Side-chain swaps in a minibinder against a Nostocaceae FAD/NAD(P)-binding domain

The starting design was an 84-residue minibinder that laid one strand and one helix against its target, a Nostocaceae protein containing an FAD-dependent urate hydroxylase HpyO/Asp monooxygenase CreE-like FAD/NAD(P)-binding domain. All binding outcomes were computed from predicted structures; nothing was measured.

Target sequence: MNSSTLNLNISPVTFAIIGGGFSGSLVAANLLRNATMPLSIKLIERNSEVGRGVAYGTQVNCHLLNVPAGKMSAFPDELNHFLNWLHQNGHQEVTAATFVPRQVYGDYVQATLKEAEVNAPANVRLERIVDKAIAIETTTHSTTVYLSSGQRLYVKKLY

Starting binder: DDDDDDDDDNVYIIPLDPDMAAFERFIKEMEDSVDDGDDELNKAVQKLKKIMEKAKKSNSSAAFVEFNHLLAKFLLLFAEKINQ

Predicted complex (target, then binder):
């Protein structure tokens, strides 16, 4: 609807988050939850980013988090957010001291991102792009992200 | 540029995949975009750099969670400041 002649007042800042597994999704969730201005968020993730960590090398889905559940809230102002979710989602036996499987944390991350998106103001928007970034090409004046689908995300740094 | 492609006006790439060279360039570009007199943003950038190194070195899930919310906090502060 809006024309390009109104772009400065209508073009929100866009953050294009490339990968990162849990980190990308949790950054997006925190942005959605806490933004006080118009904001556009593009989250580019592969299908298997949940439960996989390059930092862990040989991580498998049944491996446990290396920190107790009580320290794994997605939100710094709701320290029990993960624990409460666990108790509401079939893990009533878990305490703050329990180490939970990474797959369970992945389910929590997905649910938390969805909830943050639903609760966000209308001018704070998330677009999920299920794809793999295969190249990032940077010049002095632009950056292009190439996705395996053939889609490109182009950024003009001069604007 | 007044054409119909509005996607790239205020677009910032946040490269969180395992190739951290792109993330280091991102952080430097953010620092270069921050007014030298803006102590709040400069302090936030330095704190973010420190926690990211801690998270990578410790491989602690909690350190990565702390990194995630600090990055989001920085990005929101940055977005607020560039609209002023």
């Amino acid at each position: 609807m809006n024309s390009s002649t109104l772009n400065l007042n209508i073009s929100p800042v866009t953050f294009a988050i490339i990968g990162g597994g849990f980190s990308g999704s949790l950054v997006a969730a925190n942005l959605l939850r806490n933004a006080t201005m118009p904001l556009s968020i593009k989250l580019i993730e592969r299908n298997s980013e949940v439960g996989r960590g390059v930092a862990y090398g040989t991580q498998v889905n049944c491996h446990l988090l290396n920190v107790p559940a009580g320290k794994m809230s997605a939100f710094p102002d709701e320290l029990n957010h993960f624990l409460n979710w666990l108790h509401q989602n079939g893990h009533q036996e878990v305490t703050a001291a329990t180490f939970v499987p990474r797959q369970v944390y992945g389910d929590y991350v997905q649910a938390t991102l969805k909830e943050a998106e639903v609760n966000a103001p209308a001018n704070v928007r998330l677009e999920r792009i299920v794809d793999k970034a295969i190249a990032i090409e940077t010049t002095t004046h632009s950056t292009t992200v190439y996705l395996s689908s053939g889609q490109r995300l182009y950024v003009k740094k001069l604007y | 540029d007044d054409d119909d492609d509005d996607d790239d006006d205020n677009v910032y790439i946040i490269p969180l995949d395992p190739d951290m060279a792109a993330f280091e360039r991102f952080i430097k570009e953010m620092e270069d975009s921050v007014d030298d007199g803006d102590d709040e943003l400069n302090k936030a950038v330095q704190k973010l750099k420190k926690i990211m190194e801690k998270a990578k070195k410790s491989n602690s899930s909690a350190a990565f969670v702390e990194f995630n919310h600090l990055l989001a906090k920085f990005l929101l502060l940055f977005a607020e400041k560039i609209n002023q």

Binder residues 10–17 formed backbone hydrogen bonds along the target strand from Thr14 to Ile18. The binder's fourth helix began beside the target loop around Asn66 and Met72, then ran across target Val27, Leu31 and Phe15. Each mutant was made from, and compared with, the best design so far, called the incumbent.

For L75F, the predicted outcome was essentially no change in affinity. The new ring still met target Phe15 but lost Leu31, so a larger hydrophobic group offered no evident advantage. The starting design remained the incumbent.

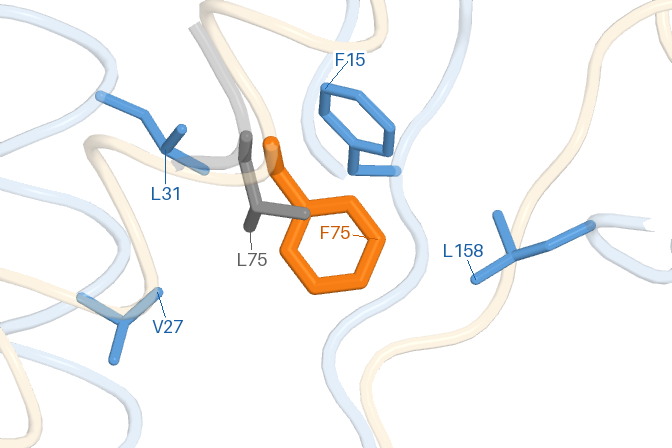
L75F, with the old side chain gray, the new one orange, and target Phe15, Val27 and Leu31 blue. Each close-up shows one of several predicted models, with close polar atoms joined by dashes; the description keeps to bonds found in a majority of the models.

S61D strengthened predicted binding and gave a new incumbent. Near the start of the fourth helix, serine had hydrogen-bonded to target Asn66 and touched Met72. Aspartate kept both partners, reached target Leu65 and formed a salt bridge with Arg102. That charge pairing probably explained the gain.

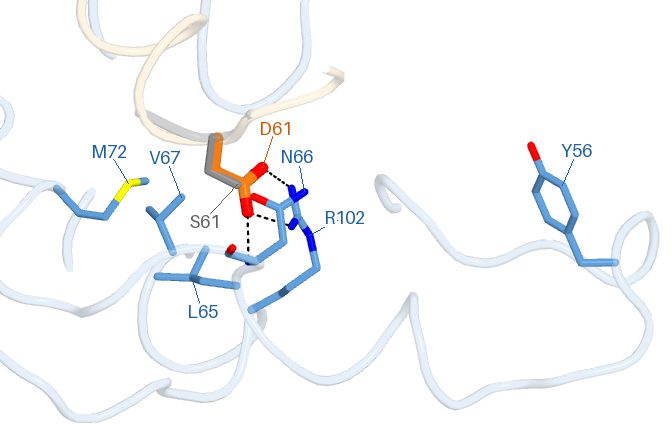
S61D with target Leu65, Asn66, Met72 and Arg102.

V11S+Y12F+D36E+E80K was expected to leave the binder about as able to bind, and was not kept. Binder Phe12 reproduced the tyrosine's contacts, suggesting that the hydroxyl was dispensable. Binder Ser11 traded packing against target Thr14 for a backbone hydrogen bond with Lys156. The other swaps lay at or beyond the interface's rim.

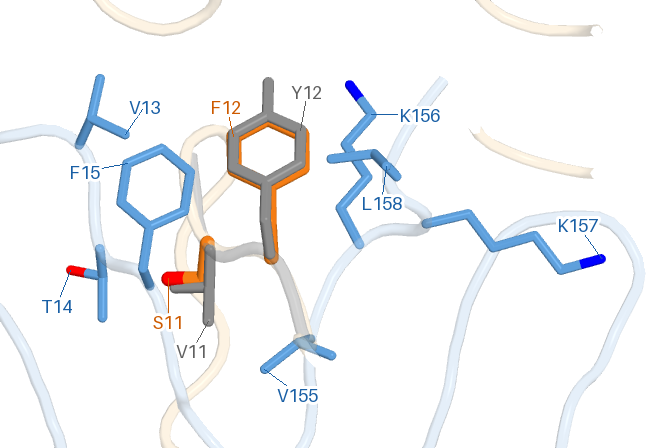
Y12F and V11S with target Val13, Thr14, Phe15 and Lys156.

With D7E+Y12D+L16M+V65A, the modelled interaction suffered. Binder Asp12 lost target Val13 and Leu158, binder Met16 lost the backbone bond to target Ile18, and binder Ala65 only grazed target Met72. Thinner hydrophobic packing and shorter strand pairing may both have contributed.

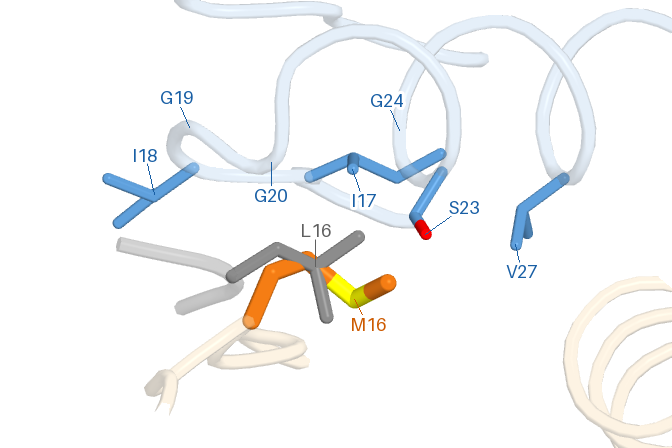
L16M with target Ile17, Ile18, Gly19, Gly20 and Ser23.

D8A+V11K+Y12K+S60T was flagged for a predicted affinity loss. Neither lysine held the strand contacts of the valine and tyrosine they replaced, and binder Ile13 left target Val145 and Val155. Adjacent positive charges may have unsettled the strand, outweighing closer packing of binder Thr60 against target Val67.

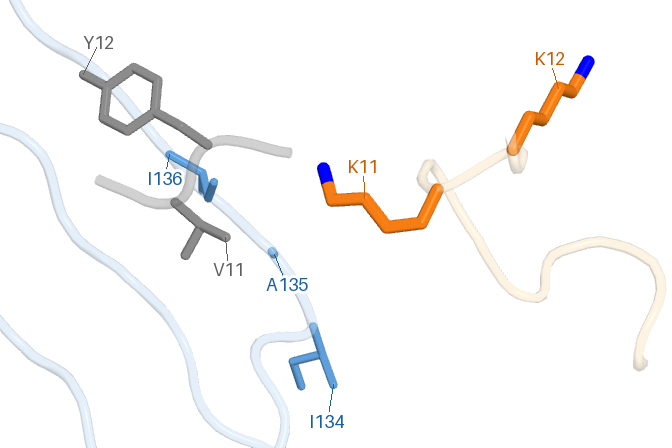
Y12K and V11K with target Ile134, Ala135 and Ile136, the old binder overlaid on the new pose.

For V11T+D61E+H69Y+E80K, predicted affinity stayed about level, and the S61D design remained the incumbent. Binder Glu61 preserved the salt bridge to target Arg102, suggesting that either acid could serve. Binder Thr11 kept the valine's contacts, while binder Tyr69 added target Asn30 without evident benefit.

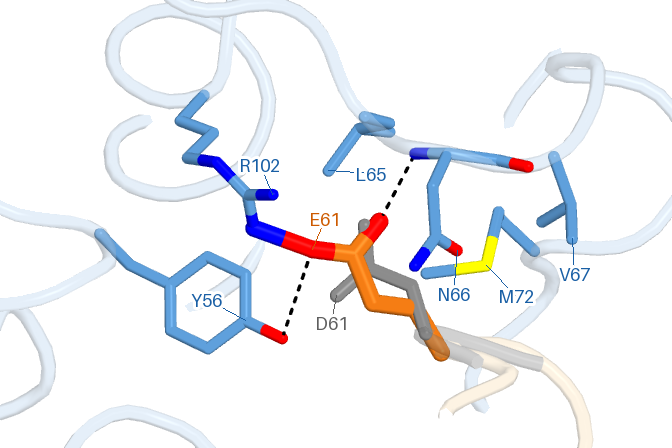
D61E with target Leu65, Asn66, Met72 and Arg102.

V11H left computed binding essentially unchanged and was set aside. Histidine lay against target Thr14 and Val155, as valine had, and added a hydrogen bond to Thr14. This strand position apparently tolerated a polar ring.

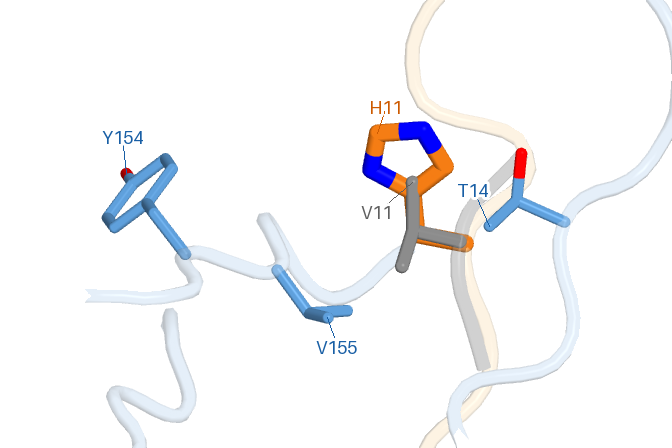
V11H with target Thr14, Tyr154 and Val155.

The D8I mutant was predicted to be about as able to bind, and was not adopted. Aspartate in the first helix had only brushed target Pro12, and isoleucine found no stable partner for its hydrophobic surface.

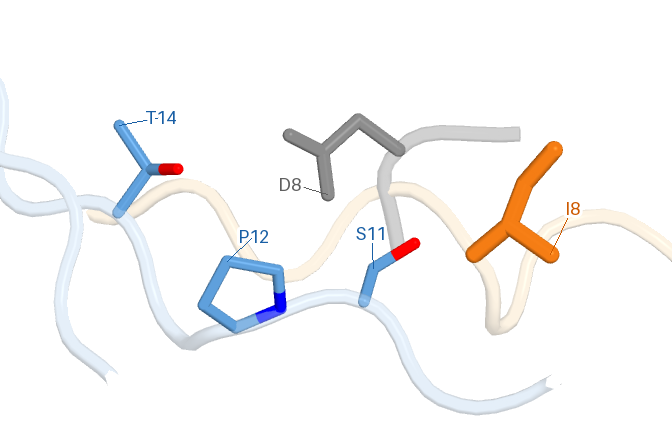
D8I with target Ser11, Pro12 and Thr14.

With N10R+Y12K+N68Y+H69Q, the modelled interaction benefited, and this mutant became the incumbent. Binder Arg10 added a hydrogen bond to the target backbone at Ser11. Binder Gln69 kept the histidine's contact with target Pro76 and bonded to the backbone of Ser73 and Ala74. Binder Tyr68 retained the asparagine's packing without its bond to target Ser23, while binder Lys12 packed less than tyrosine but stayed paired. The new bonds to target loops plausibly helped, although no swap was tested alone.

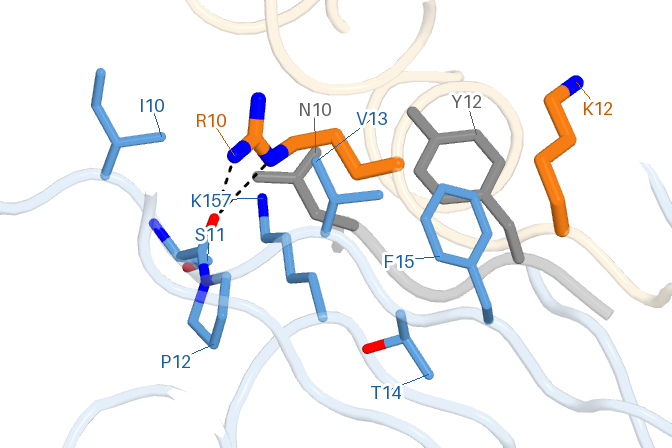
Y12K and N10R with target Ser11, Val13, Thr14 and Phe15.

V11R+D17N+S60T+Q69R drew a prediction of weaker affinity. Binder Arg69 lacked the glutamine's bonds to target Ser73 and Ala74, and binder Arg11 lost the valine's packing. The binder shifted and no longer paired with target Thr14, so either the helix or the strand could have been responsible.

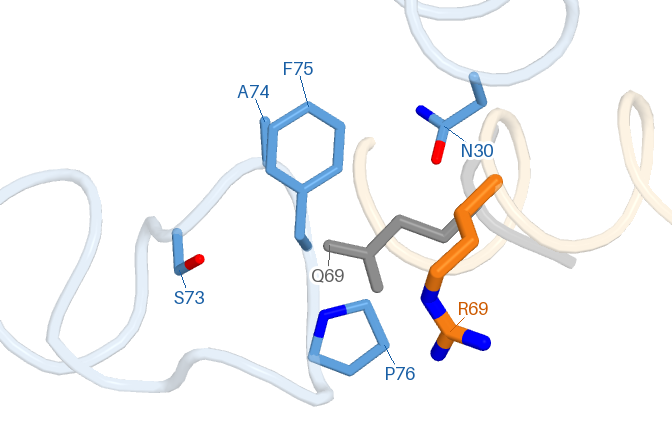
Q69R with target Asn30, Ser73, Ala74 and Pro76.

For R10M+Q69Y+A72V+N83Q, the predicted outcome was a loss of affinity. The side-chain bonds from binder positions 10 and 69 to the target backbone both disappeared, a plausible cause. Binder Val72 kept the alanine's partners, and closer packing of binder Gln83 against target Ile10, Val13 and Met37 did not compensate.

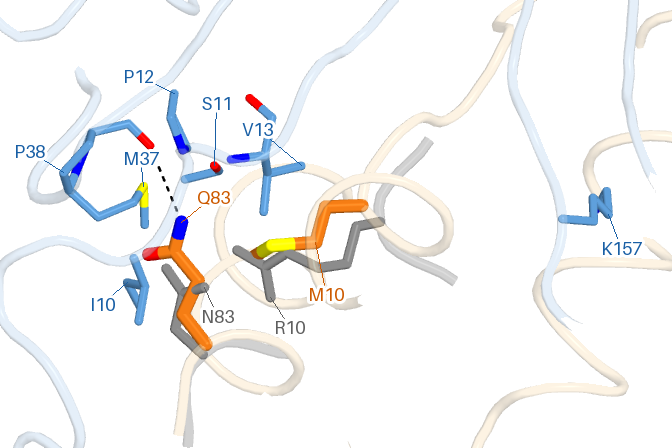
R10M and N83Q with target Ile10, Ser11, Val13 and Met37.

R10M+I14Y+A62L+E80K weakened computed binding. Binder Ile14 had nestled against target Phe15 and Ile17, whereas tyrosine kept only a backbone bond to Ala16, perhaps because its ring fitted poorly. The binder moved and lost its pairing with target Thr14, although binder Leu62 reached target Lys71.

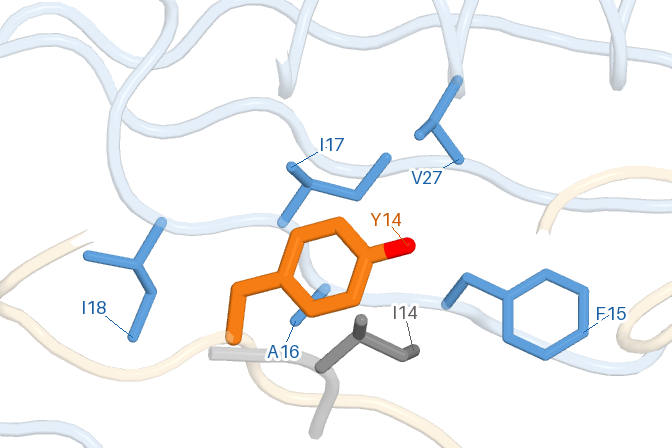
I14Y with target Phe15, Ala16, Ile17 and Ile18.

I14Q+P15F+Y68L+L71F was expected to leave the binder less able to bind. Binder Gln14 gave up the isoleucine's packing and its backbone bonds to target Ala16 and Ile18. Binder Phe15 and Leu68 gained hydrophobic contacts, with target Ile136 and Phe22 respectively, but these apparently could not replace a well-seated strand.

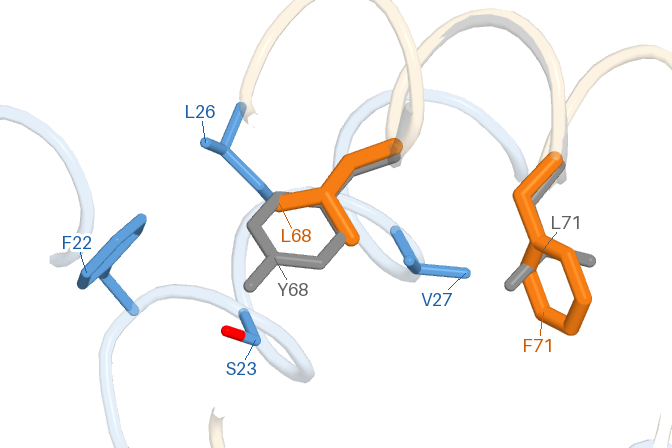
Y68L and L71F with target Phe22, Ser23, Leu26 and Val27.

With D8N, the modelled interaction was largely unaffected, and the incumbent stood. Asparagine touched target Leu158 where aspartate had no lasting contact, again suggesting that binder position 8 mattered little.

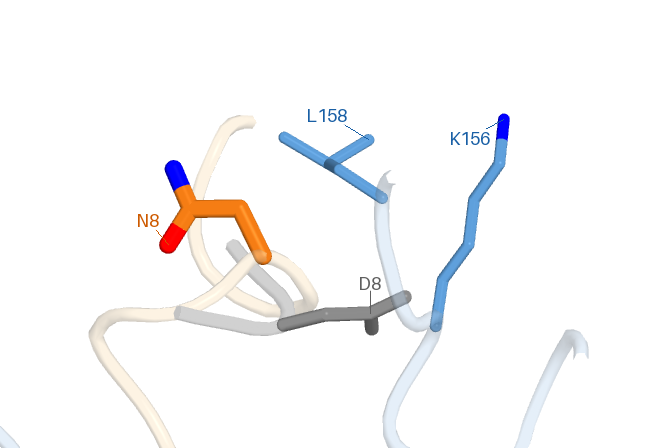
D8N with target Lys156 and Leu158, the old binder overlaid on the new pose.

R10T+L71K+L75Q+L76A was flagged for a large predicted affinity loss, and the binder could not be placed reliably. Its leucines had covered target Phe15, Val27, Leu31 and Ala35. Charged, polar or small replacements probably dismantled that hydrophobic face, although removing binder Arg10 may also have mattered.

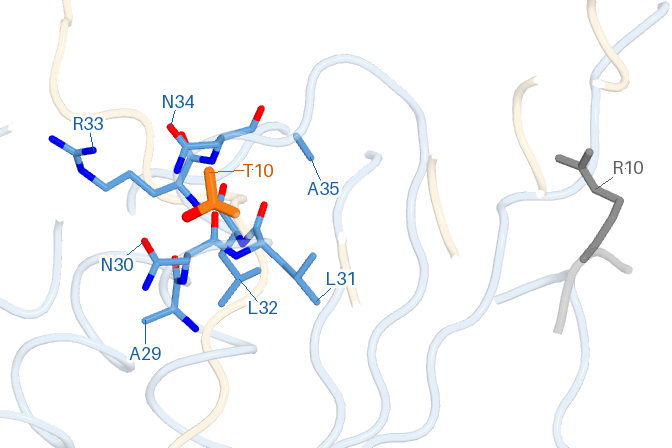
R10T with target Asn30, Leu31 and Asn34, the mutant overlaid on the earlier design's pose.

For R10Y+Y68R+I82L+N83F, the prediction was a large loss of affinity. The binder docked differently: its Arg68 bonded to target Thr143, abandoning the tyrosine's site on Ser23, Leu26 and Val27, and binder Phe83 moved onto that patch. A charge may have suited this mostly nonpolar site poorly, but its effect was not isolated.

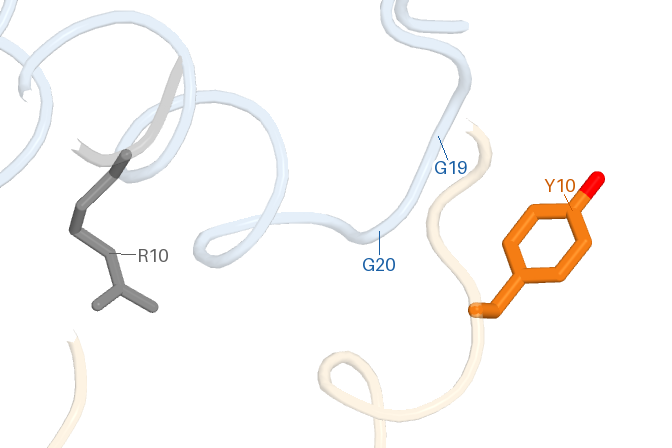
R10Y with target Gly19 and Gly20, the old binder overlaid on the new pose.

A72L greatly weakened predicted binding. Alanine had sat against target Val27, Asn30 and Leu31. Leucine lost the first of these, and binder Gln69 lost its bonds to target Ser73 and Ala74, although binder Tyr68 gained one to target Ser73. The extra bulk probably disturbed a close fit between the helices.

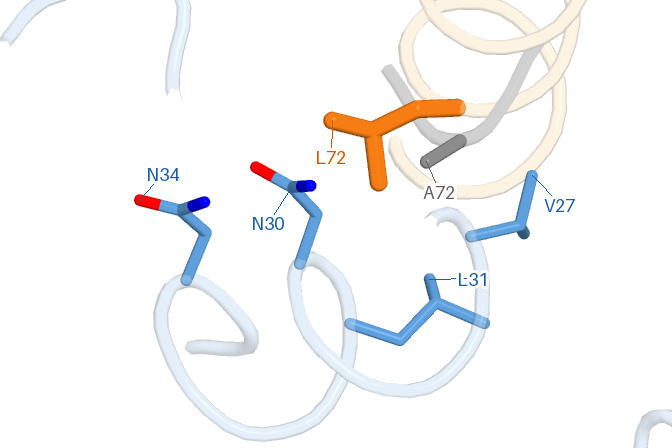
A72L with target Val27, Asn30, Leu31 and Asn34.

The V11N+P15F+L75Y+I82F mutant was predicted to be less able to bind. Binder Asn11 lost the valine's packing, binder Tyr75 exchanged target Leu31 for Val27, and binder position 82 moved from target Val13 to Leu158. In the shifted complex, binder Arg10 no longer bonded to target Ser11 or Thr14. No single swap could be blamed.

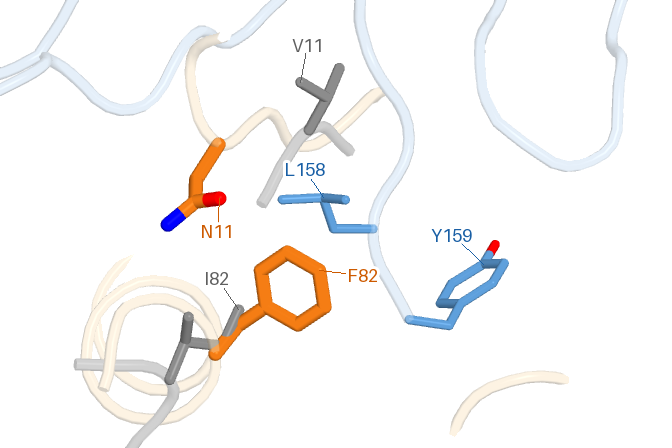
V11N and I82F with target Leu158 and Tyr159, the old binder overlaid on the new pose.

The best design overall carried S61D and N10R+Y12K+N68Y+H69Q. Its interface was modelled with confidence, and its predicted binding was far better than that of the starting design.

Final binder: DDDDDDDDDRVKIIPLDPDMAAFERFIKEMEDSVDDGDDELNKAVQKLKKIMEKAKKSNSDAAFVEFYQLLAKFLLLFAEKINQ

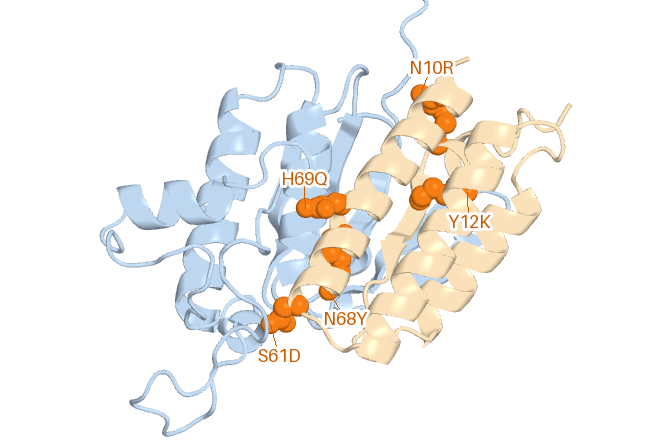
The final complex, with the target pale blue, the binder pale orange and side chains differing from the start as orange spheres.

The predictions favored a binder strand paired with target Thr14 to Ile18, with hydrophobic packing from binder Ile13, Ile14 and Leu16. They also favored a helical face with binder Tyr68, leucines at 71, 75 and 76, and a small alanine at 72. An acid at binder position 61, facing target Arg102, was the only gain traced to a single swap. Binder Arg10 and Gln69, both able to bond to target loop backbone, were favored as part of a group. Binder position 8 was permissive, and position 11 accepted serine, threonine or histidine. The clearest thing to avoid was leucine's bulk at binder position 72. On the less direct evidence of combined swaps, the predictions also disfavored lysine or arginine at 11, tyrosine or glutamine at 14, arginine at 68, and stripping the helix of its leucines.